# Interface mutations in a minibinder against a DUF2000 domain-containing protein

The target is a DUF2000 domain-containing protein from Pseudomonadota.

Target sequence: MEDRCVIILNHTLPSGKAANAAAVMALTLGQRYPHFVGEPLCDAQGRAFPGLITSGVPVLAASDEQLAALYARCEEQQLDRILFPAAGQQTTDYAALTAVVSETEATRWPLCGMAVVAEKKALRKLTAALTLFA

Starting binder sequence: SLSPAEQKEQARKVAKYQAMFQYVSNAFQEELDEAKAKGKPISNEDIDDLLEMARNKKKKLEDDDLKSKEKIELLAAYSKMIADLETRRAANN

Folding the sequences together gives this model.
């Protein structure tokens, strides 16, 4: 089975914060799923550069309510998910982030976004109502 | 007539909606390619998922106060895709 990923951002994020949130989650995706990255890119002289992700990575937009519903559906279906809590853009270091998020259950975290890894058709069903991030 | 700033915003919206149509169109094309490889038509479950995507995106475009020729063209493209999917669904029965 071929797994795919999607990045889902809070529709209220301004473009710089949206880019940051997507980049942070993409780094975690690459670490968890190194096989998403393809063979090196070679130029006409045979110089090799690191490969890129081989499948598309849609970046979609969601409301707070839609993100909470997506979390619940991912939990029900036992899908791998990366959460980017709003605290991640509100704190200045990782220890502060971990302390803040430990105070509540993940279902109650305000989210800047989330990433989901699943089989292609499962992702399509999960995200059918969403649009691309502006 | 639109100011330069308004023209730029309209162009940005058009590009967004064109990308959204391409996203749905690519999903449909993936199902067409898989069906061809399997020698079987796209299943009604997959057709219904694609219809939901296309109808939702068409509805959002219809509701947007976008004033451009491209809106009319995109709505027609969605209608054609939906009709194709409906025909395929009917043929499976």
């Amino acid at each position: 089975m071929e797994d795919r990923c999607v990045i889902i951002l809070n529709h209220t994020l301004p473009s710089g914060k949206a880019a940051n949130a997507a980049a942070v989650m993409a780094l975690t995706l690459g670490q968890r799923y190194p096989h998403f990255v393809g063979e090196p890119l070679c130029d006409a002289q045979g110089r090799a550069f690191p490969g890129l992700i081989t499948s598309g990575v849609p970046v979609l937009a969601a409301s707070d309510e839609q993100l909470a519903a997506l979390y619940a559906r991912c939990e029900e279906q036992q899908l791998d998910r990366i959460l980017f809590p709003a605290a991640g853009q509100q704190t200045t270091d990782y220890a502060a982030l971990t302390a803040v998020v430990s105070e509540t259950e993940a279902t109650r975290w305000p989210l800047c976004g989330m990433a989901v890894v699943a089989e292609k058709k499962a992702l399509r069903k999960l995200t059918a109502a969403l649009t691309l991030f502006a | 007539s639109l100011s330069p700033a308004e023209q730029k915003e309209q162009a940005r919206k058009v590009a967004k909606y064109q990308a959204m149509f391409q996203y749905v169109s690519n999903a449909f094309q993936e199902e067409l390619d898989e069906a061809k490889a399997k020698g079987k038509p796209i299943s009604n479950e997959d057709i219904d998922d694609l219809l939901e995507m296309a109808r939702n995106k068409k509805k959002k475009l219809e509701d947007d106060d976008l004033k451009s020729k491209e809106k009319i063209e995109l709505l027609a493209a969605y209608s054609k895709m939906i009709a194709d999917l409906e025909t395929r669904r009917a043929a499976n029965n």

All structures and binding changes described here are computational predictions, not experimental observations.

## Step 1. K16D

The binder mutation K16D, in helix 1, leaves predicted binding about the same. Lysine and aspartate both only graze the target's A134, suggesting that charge matters little here. The starting design remains the current lead.

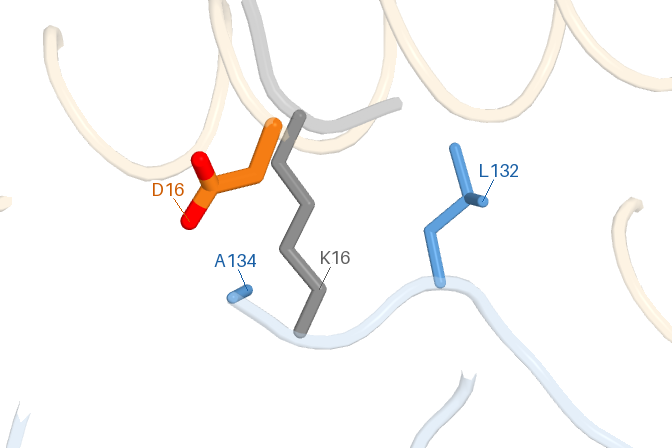
K16D beside target L132 and A134, with the old side chain gray, the new one orange and target residues blue. Throughout, dashed lines are the polar contacts of just the one model drawn; the description keeps to bonds found in a majority of the models.

## Step 2. K16D and M20Q

With K16D and M20Q together, predicted binding is stronger. In helix 1, M20 rests against the target's T131; glutamine keeps that contact, reaches the neighboring L132 and hydrogen-bonds to its backbone. The binder's D16 also settles against target A134.

Because K16D alone is neutral, the gain probably comes from glutamine, whose amide offers a backbone hydrogen bond that methionine does not. Both mutations enter the current lead.

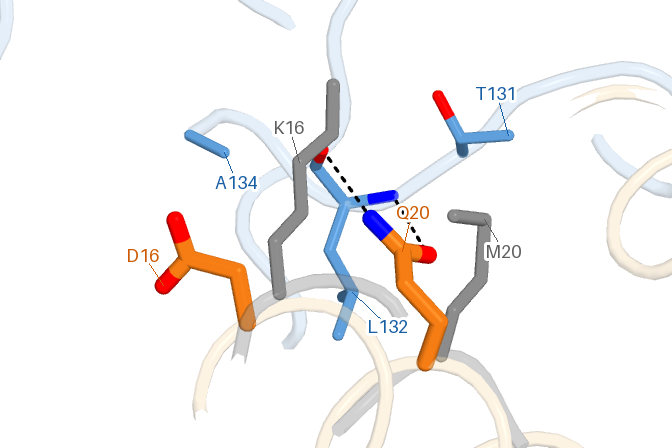
M20Q and K16D with target T131, L132 and A134.

## Step 3. N56W

N56W, in helix 2, is predicted to weaken binding greatly. The original asparagine only brushes the target's A129, and the variant cannot be placed reliably on the target. There may be too little room beside this loop for an indole ring.

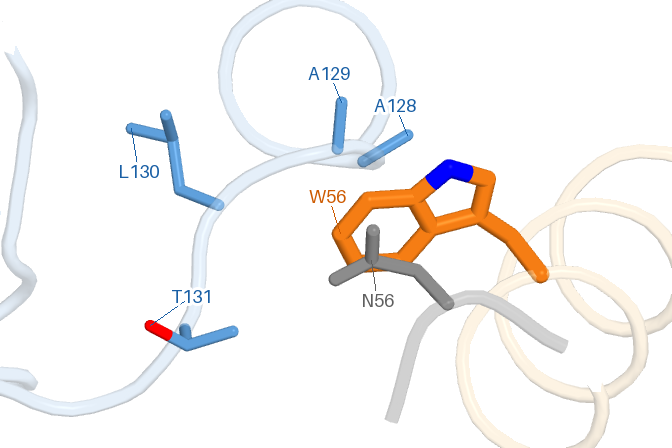
N56W beside target residues A128 to T131.

## Step 4. D16A and E52L

Combining D16A with E52L leaves predicted affinity essentially unchanged, and neither is kept. Alanine loosens the contact with target A134, while leucine, in helix 2, lies against target A128 as glutamate does. That contact seems not to require a charge.

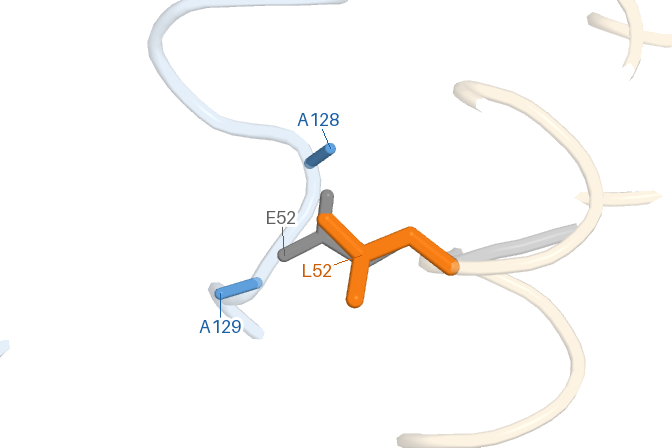
E52L with target A128 and A129.

## Step 5. E34L, M53A and K60G

For E34L, M53A and K60G together, the predicted effect is strongly negative. In the current lead, E34 forms salt bridges with target K120 and K121, M53 lies against target R124 and A128, and K60 meets target T131. The variant yields no dependable complex. Losing a charge and two long side chains plausibly removes too much support, but their shares cannot be separated.

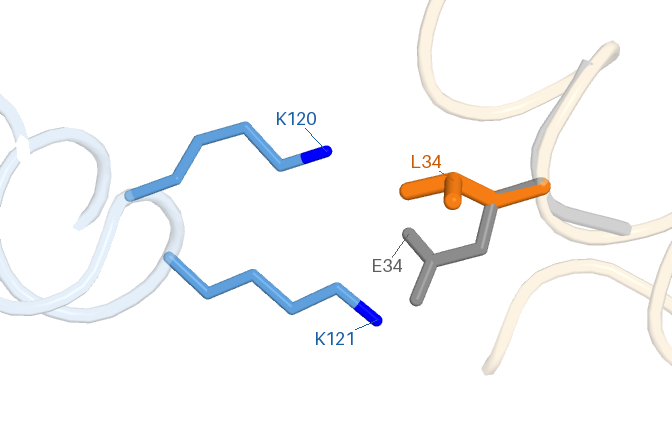
E34L near target K120 and K121, overlaid on the earlier design's pose.

## Step 6. A27I

A27I, in helix 1, makes no appreciable difference to predicted binding and is set aside. Isoleucine contacts the target's R124 more fully than alanine, but the binder's E31 and E34 lose salt bridges to target K120 and K121, respectively. These changes may cancel.

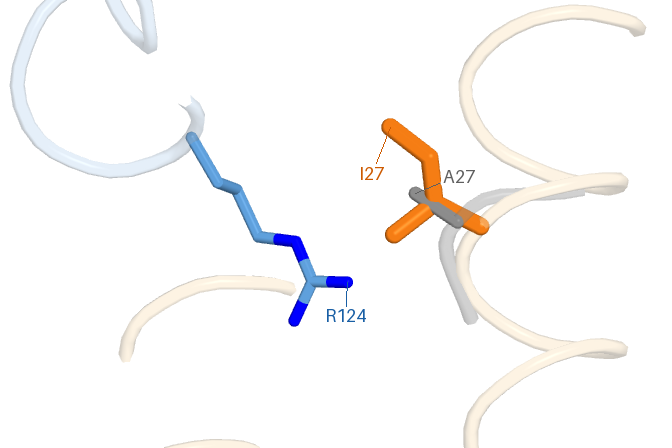
A27I beside target R124.

## Step 7. Q20W

The Q20W variant underperforms the current lead in silico. Tryptophan lies against the target's L130 and T131 but gives up the backbone hydrogen bond to L132, and the binder's Y23 loses contact with target L60. As in step 2, a well-placed amide appears to suit this loop better than hydrophobic bulk, and glutamine stays.

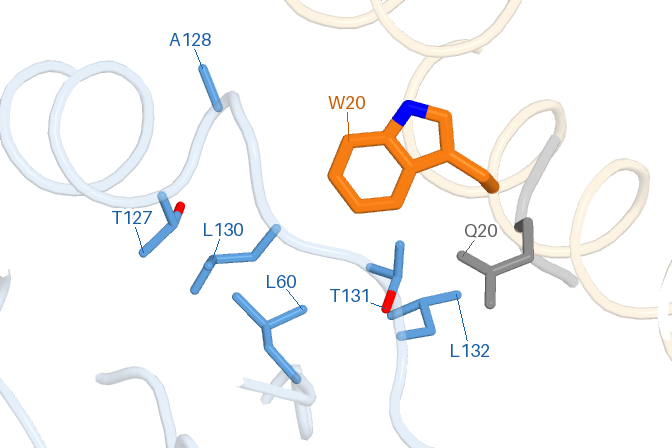
Q20W among target L60, T127, A128, L130, T131 and L132.

## Step 8. E31R, D46K and E52Q

After E31R, D46K and E52Q, predicted affinity is far lower. In the current lead, E31 in helix 1 pairs with target K120, K121 and R124, D46 in helix 2 pairs with target K121, and E52 contacts target A128. No credible bound arrangement emerges for the variant. Repulsion between the new positive charges and this basic target helix is a likely cause, although no mutation is isolated.

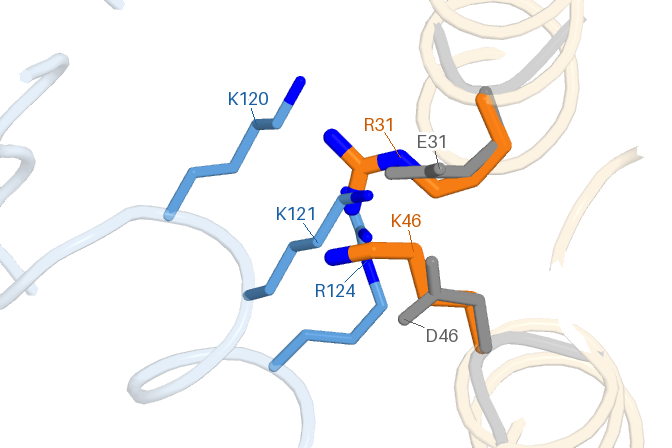
E31R and D46K near target K120, K121 and R124, overlaid on the earlier design's pose.

## Step 9. E34W, D49H and E52N

Together, E34W, D49H and E52N are predicted to weaken binding sharply, leaving the binder's placement uncertain. The mutations remove the carboxylates that link E34 to target K120 and K121 and D49 to target K125, and shorten the side chain facing target A128. Any of these losses could contribute.

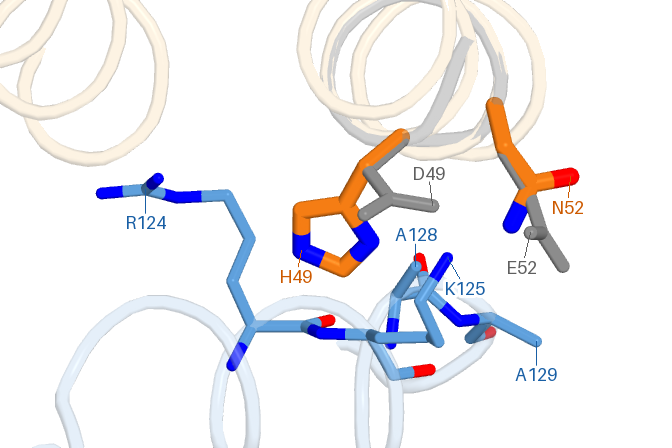
D49H and E52N near target R124, K125, A128 and A129, overlaid on the earlier design's pose.

## Step 10. A27S, E30L and E52D

A variant carrying A27S, E30L and E52D underperforms by a wide margin in silico, with no trustworthy binding geometry. In the current lead, A27 just reaches target R124, E30 forms salt bridges with target R4 and R124, and E52 meets target A128. Leucine cannot replace those salt bridges, but this step alone cannot apportion the loss.

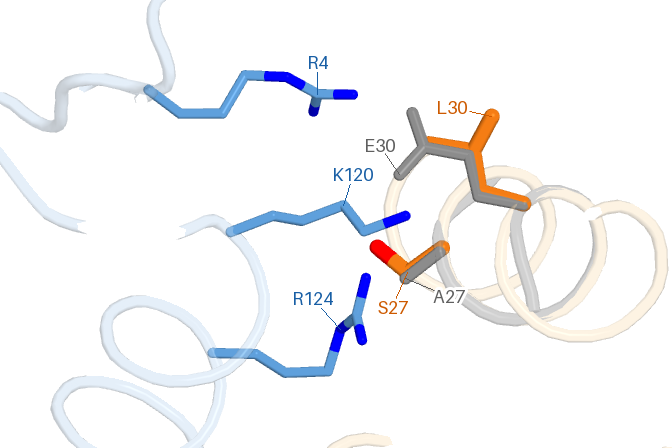
E30L and A27S near target R4, K120 and R124, overlaid on the earlier design's pose.

## Step 11. L50F

The predicted effect of L50F, in helix 2, is neutral, so leucine is retained. Phenylalanine turns a marginal contact with target R124 into a close one. That arginine gains a salt bridge to the binder's D46 and loses one to E30, while the binder's E31 and E34 release target K121. The ring seems to rearrange the charged network without net benefit.

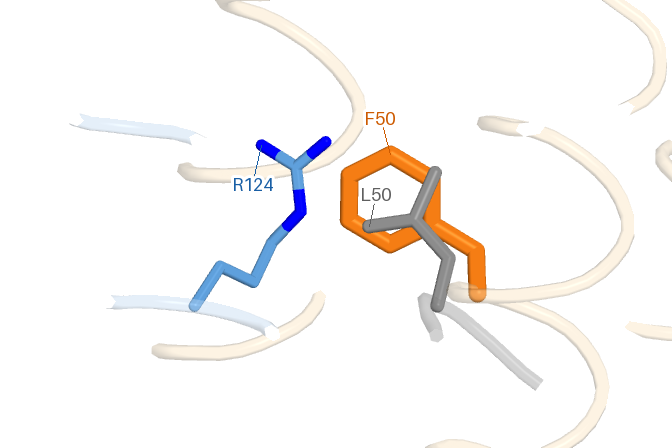
L50F beside target R124.

## Step 12. E45D

E45D, in helix 2, is predicted to strengthen binding and joins the current lead. Glutamate both lies along the target's K125 and forms a salt bridge with it; aspartate keeps only the bridge. The contacts do not explain the gain, although a shorter side chain may sacrifice less flexibility on pairing.

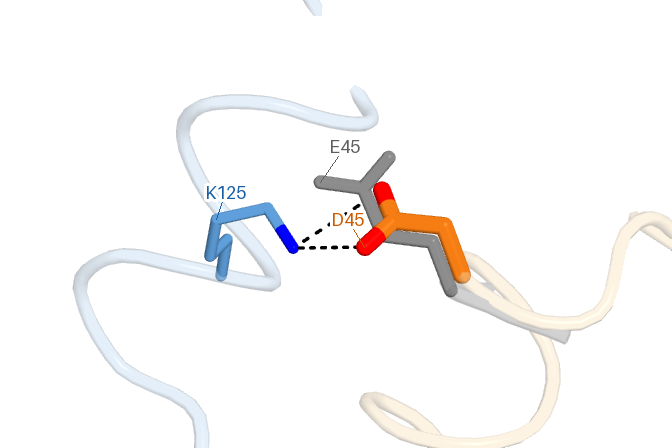
E45D beside target K125.

## Step 13. M53F and N56E

With M53F and N56E, predicted binding is much weaker. Position 53 exchanges its contact with target A128 for one with R124, and position 56 loses its light touch on target A128 and A129. The binder's E30 and E31 also lose salt bridges to target R124 and K121, respectively. The rigid ring, the added charge or both may be responsible.

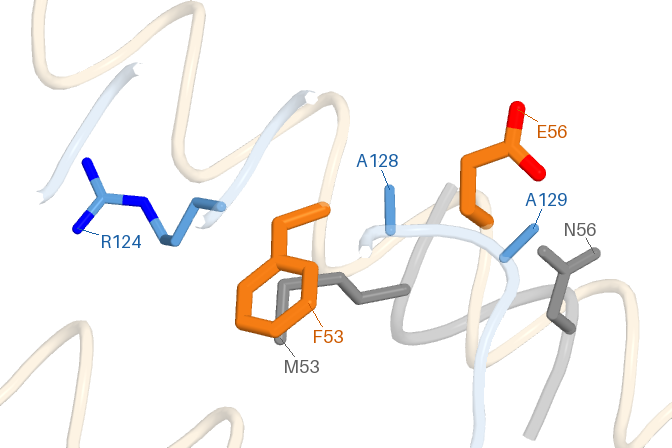
M53F and N56E with target R124, A128 and A129.

## Step 14. E30L

E30L alone gives far lower predicted affinity and no reliably placed complex. In the current lead, this helix 1 glutamate links R4, on a target strand, with K120 and R124, on a target helix. A hydrophobic side chain cannot balance those charges, which suggests that the carboxylate is central and that its removal could suffice to explain step 10.

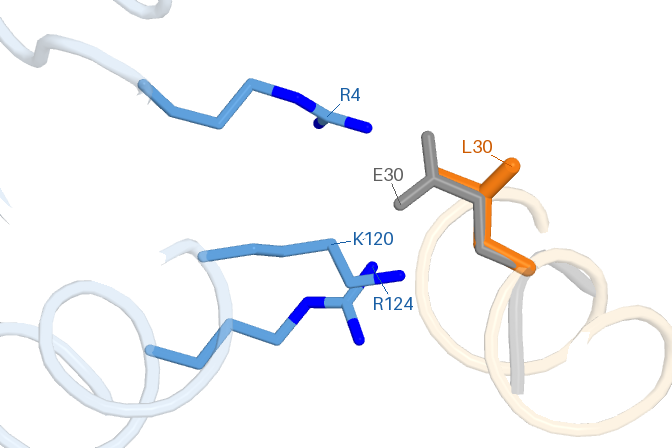
E30L near target R4, K120 and R124, overlaid on the earlier design's pose.

## Step 15. E52D

For E52D, the predicted effect is negative. Aspartate scarcely reaches the target's A128, and a new hydrogen bond from the binder's N56 to the A128 backbone does not compensate. Since leucine keeps the contact and is tolerated in step 4, reach and nonpolar surface probably matter more here than charge. Glutamate stays.

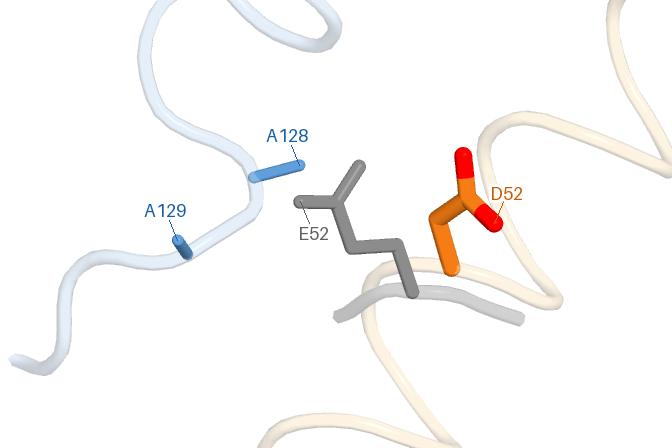
E52D with target A128 and A129.

## Step 16. D49T

The D49T variant outperforms the current lead in silico and replaces it. At this helix 2 position, aspartate contacts the target's K125 and forms a salt bridge with it. Threonine forfeits the bridge but fits against both R124 and K125 of the target. Its methyl group may suit the aliphatic stems of these basic residues.

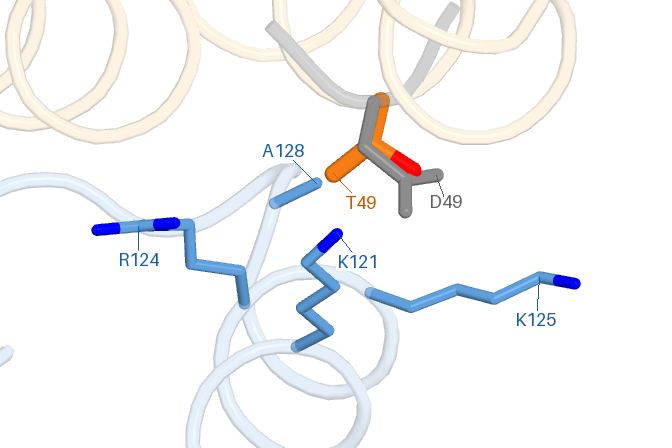
D49T among target K121, R124, K125 and A128.

## Step 17. E9D, Q18M and K57S

When E9D, Q18M and K57S are combined, predicted affinity is higher, and all three are kept. Binder positions 9 and 18, in helix 1, make no persistent target contact before or after. In helix 2, K57 hydrogen-bonds to the backbone of target L130 and lies against T131, whereas serine only skims T131.

Nearby, the binder's N56 gains a hydrogen bond to the backbone of target A129, K60 gains one to target T131, and M53 regains contact with target R124. The smaller residue may let its neighbors settle, but no single mutation can be credited.

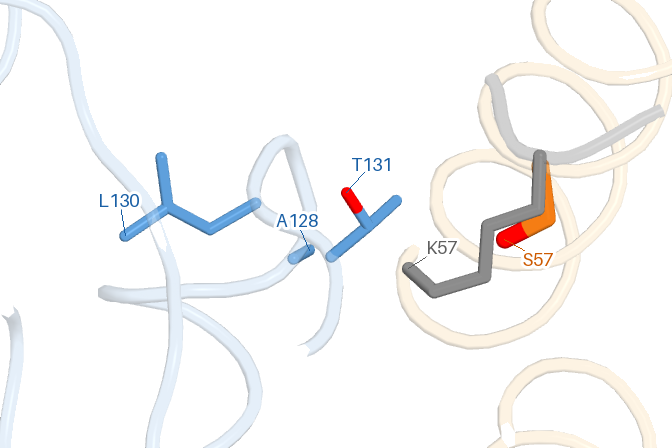
K57S with target A128, L130 and T131.

## The final design and what the predictions favor

The best design is that of step 17, carrying E9D, K16D, Q18M, M20Q, E45D, D49T and K57S. Its predicted binding is far stronger than that of the starting design, and its interface is modelled with confidence.

Final binder sequence: SLSPAEQKDQARKVADYMAQFQYVSNAFQEELDEAKAKGKPISNDDIDTLLEMARNSKKKLEDDDLKSKEKIELLAAYSKMIADLETRRAANN

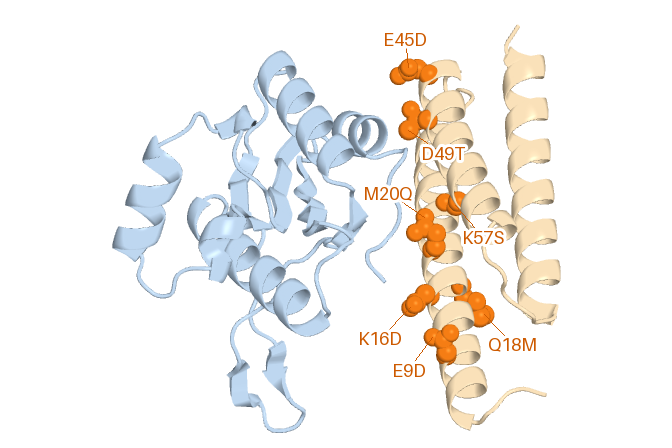
The final complex, with the target pale blue, the binder pale orange and side chains that differ from the start as orange spheres.

The predictions favor an acidic binder face opposite the target's R4, K120, K121, R124 and K125. The evidence is clearest for the binder's E30, while support for E31, E34 and D46 comes from contacts and combined mutations. Aspartate is preferred to glutamate at binder position 45, but neutral threonine is preferred to aspartate at 49.

Along the target loop from A128 to L132, the predictions favor hydrogen-bonding side chains: glutamine at binder position 20, accompanied in the final model by N56 and K60. Nonpolar contact comes from the binder's Y23 against target P58, L60 and L132, from M53 against target R124 and A128, and from a residue at 52 long enough to reach target A128.

They disfavor leucine at binder position 30, tryptophan at 20 or 56 and aspartate at 52. Combined mutations also caution against positive charges at 31 and 46 and against replacing M53, while added bulk at 27 or 50 brings no predicted benefit.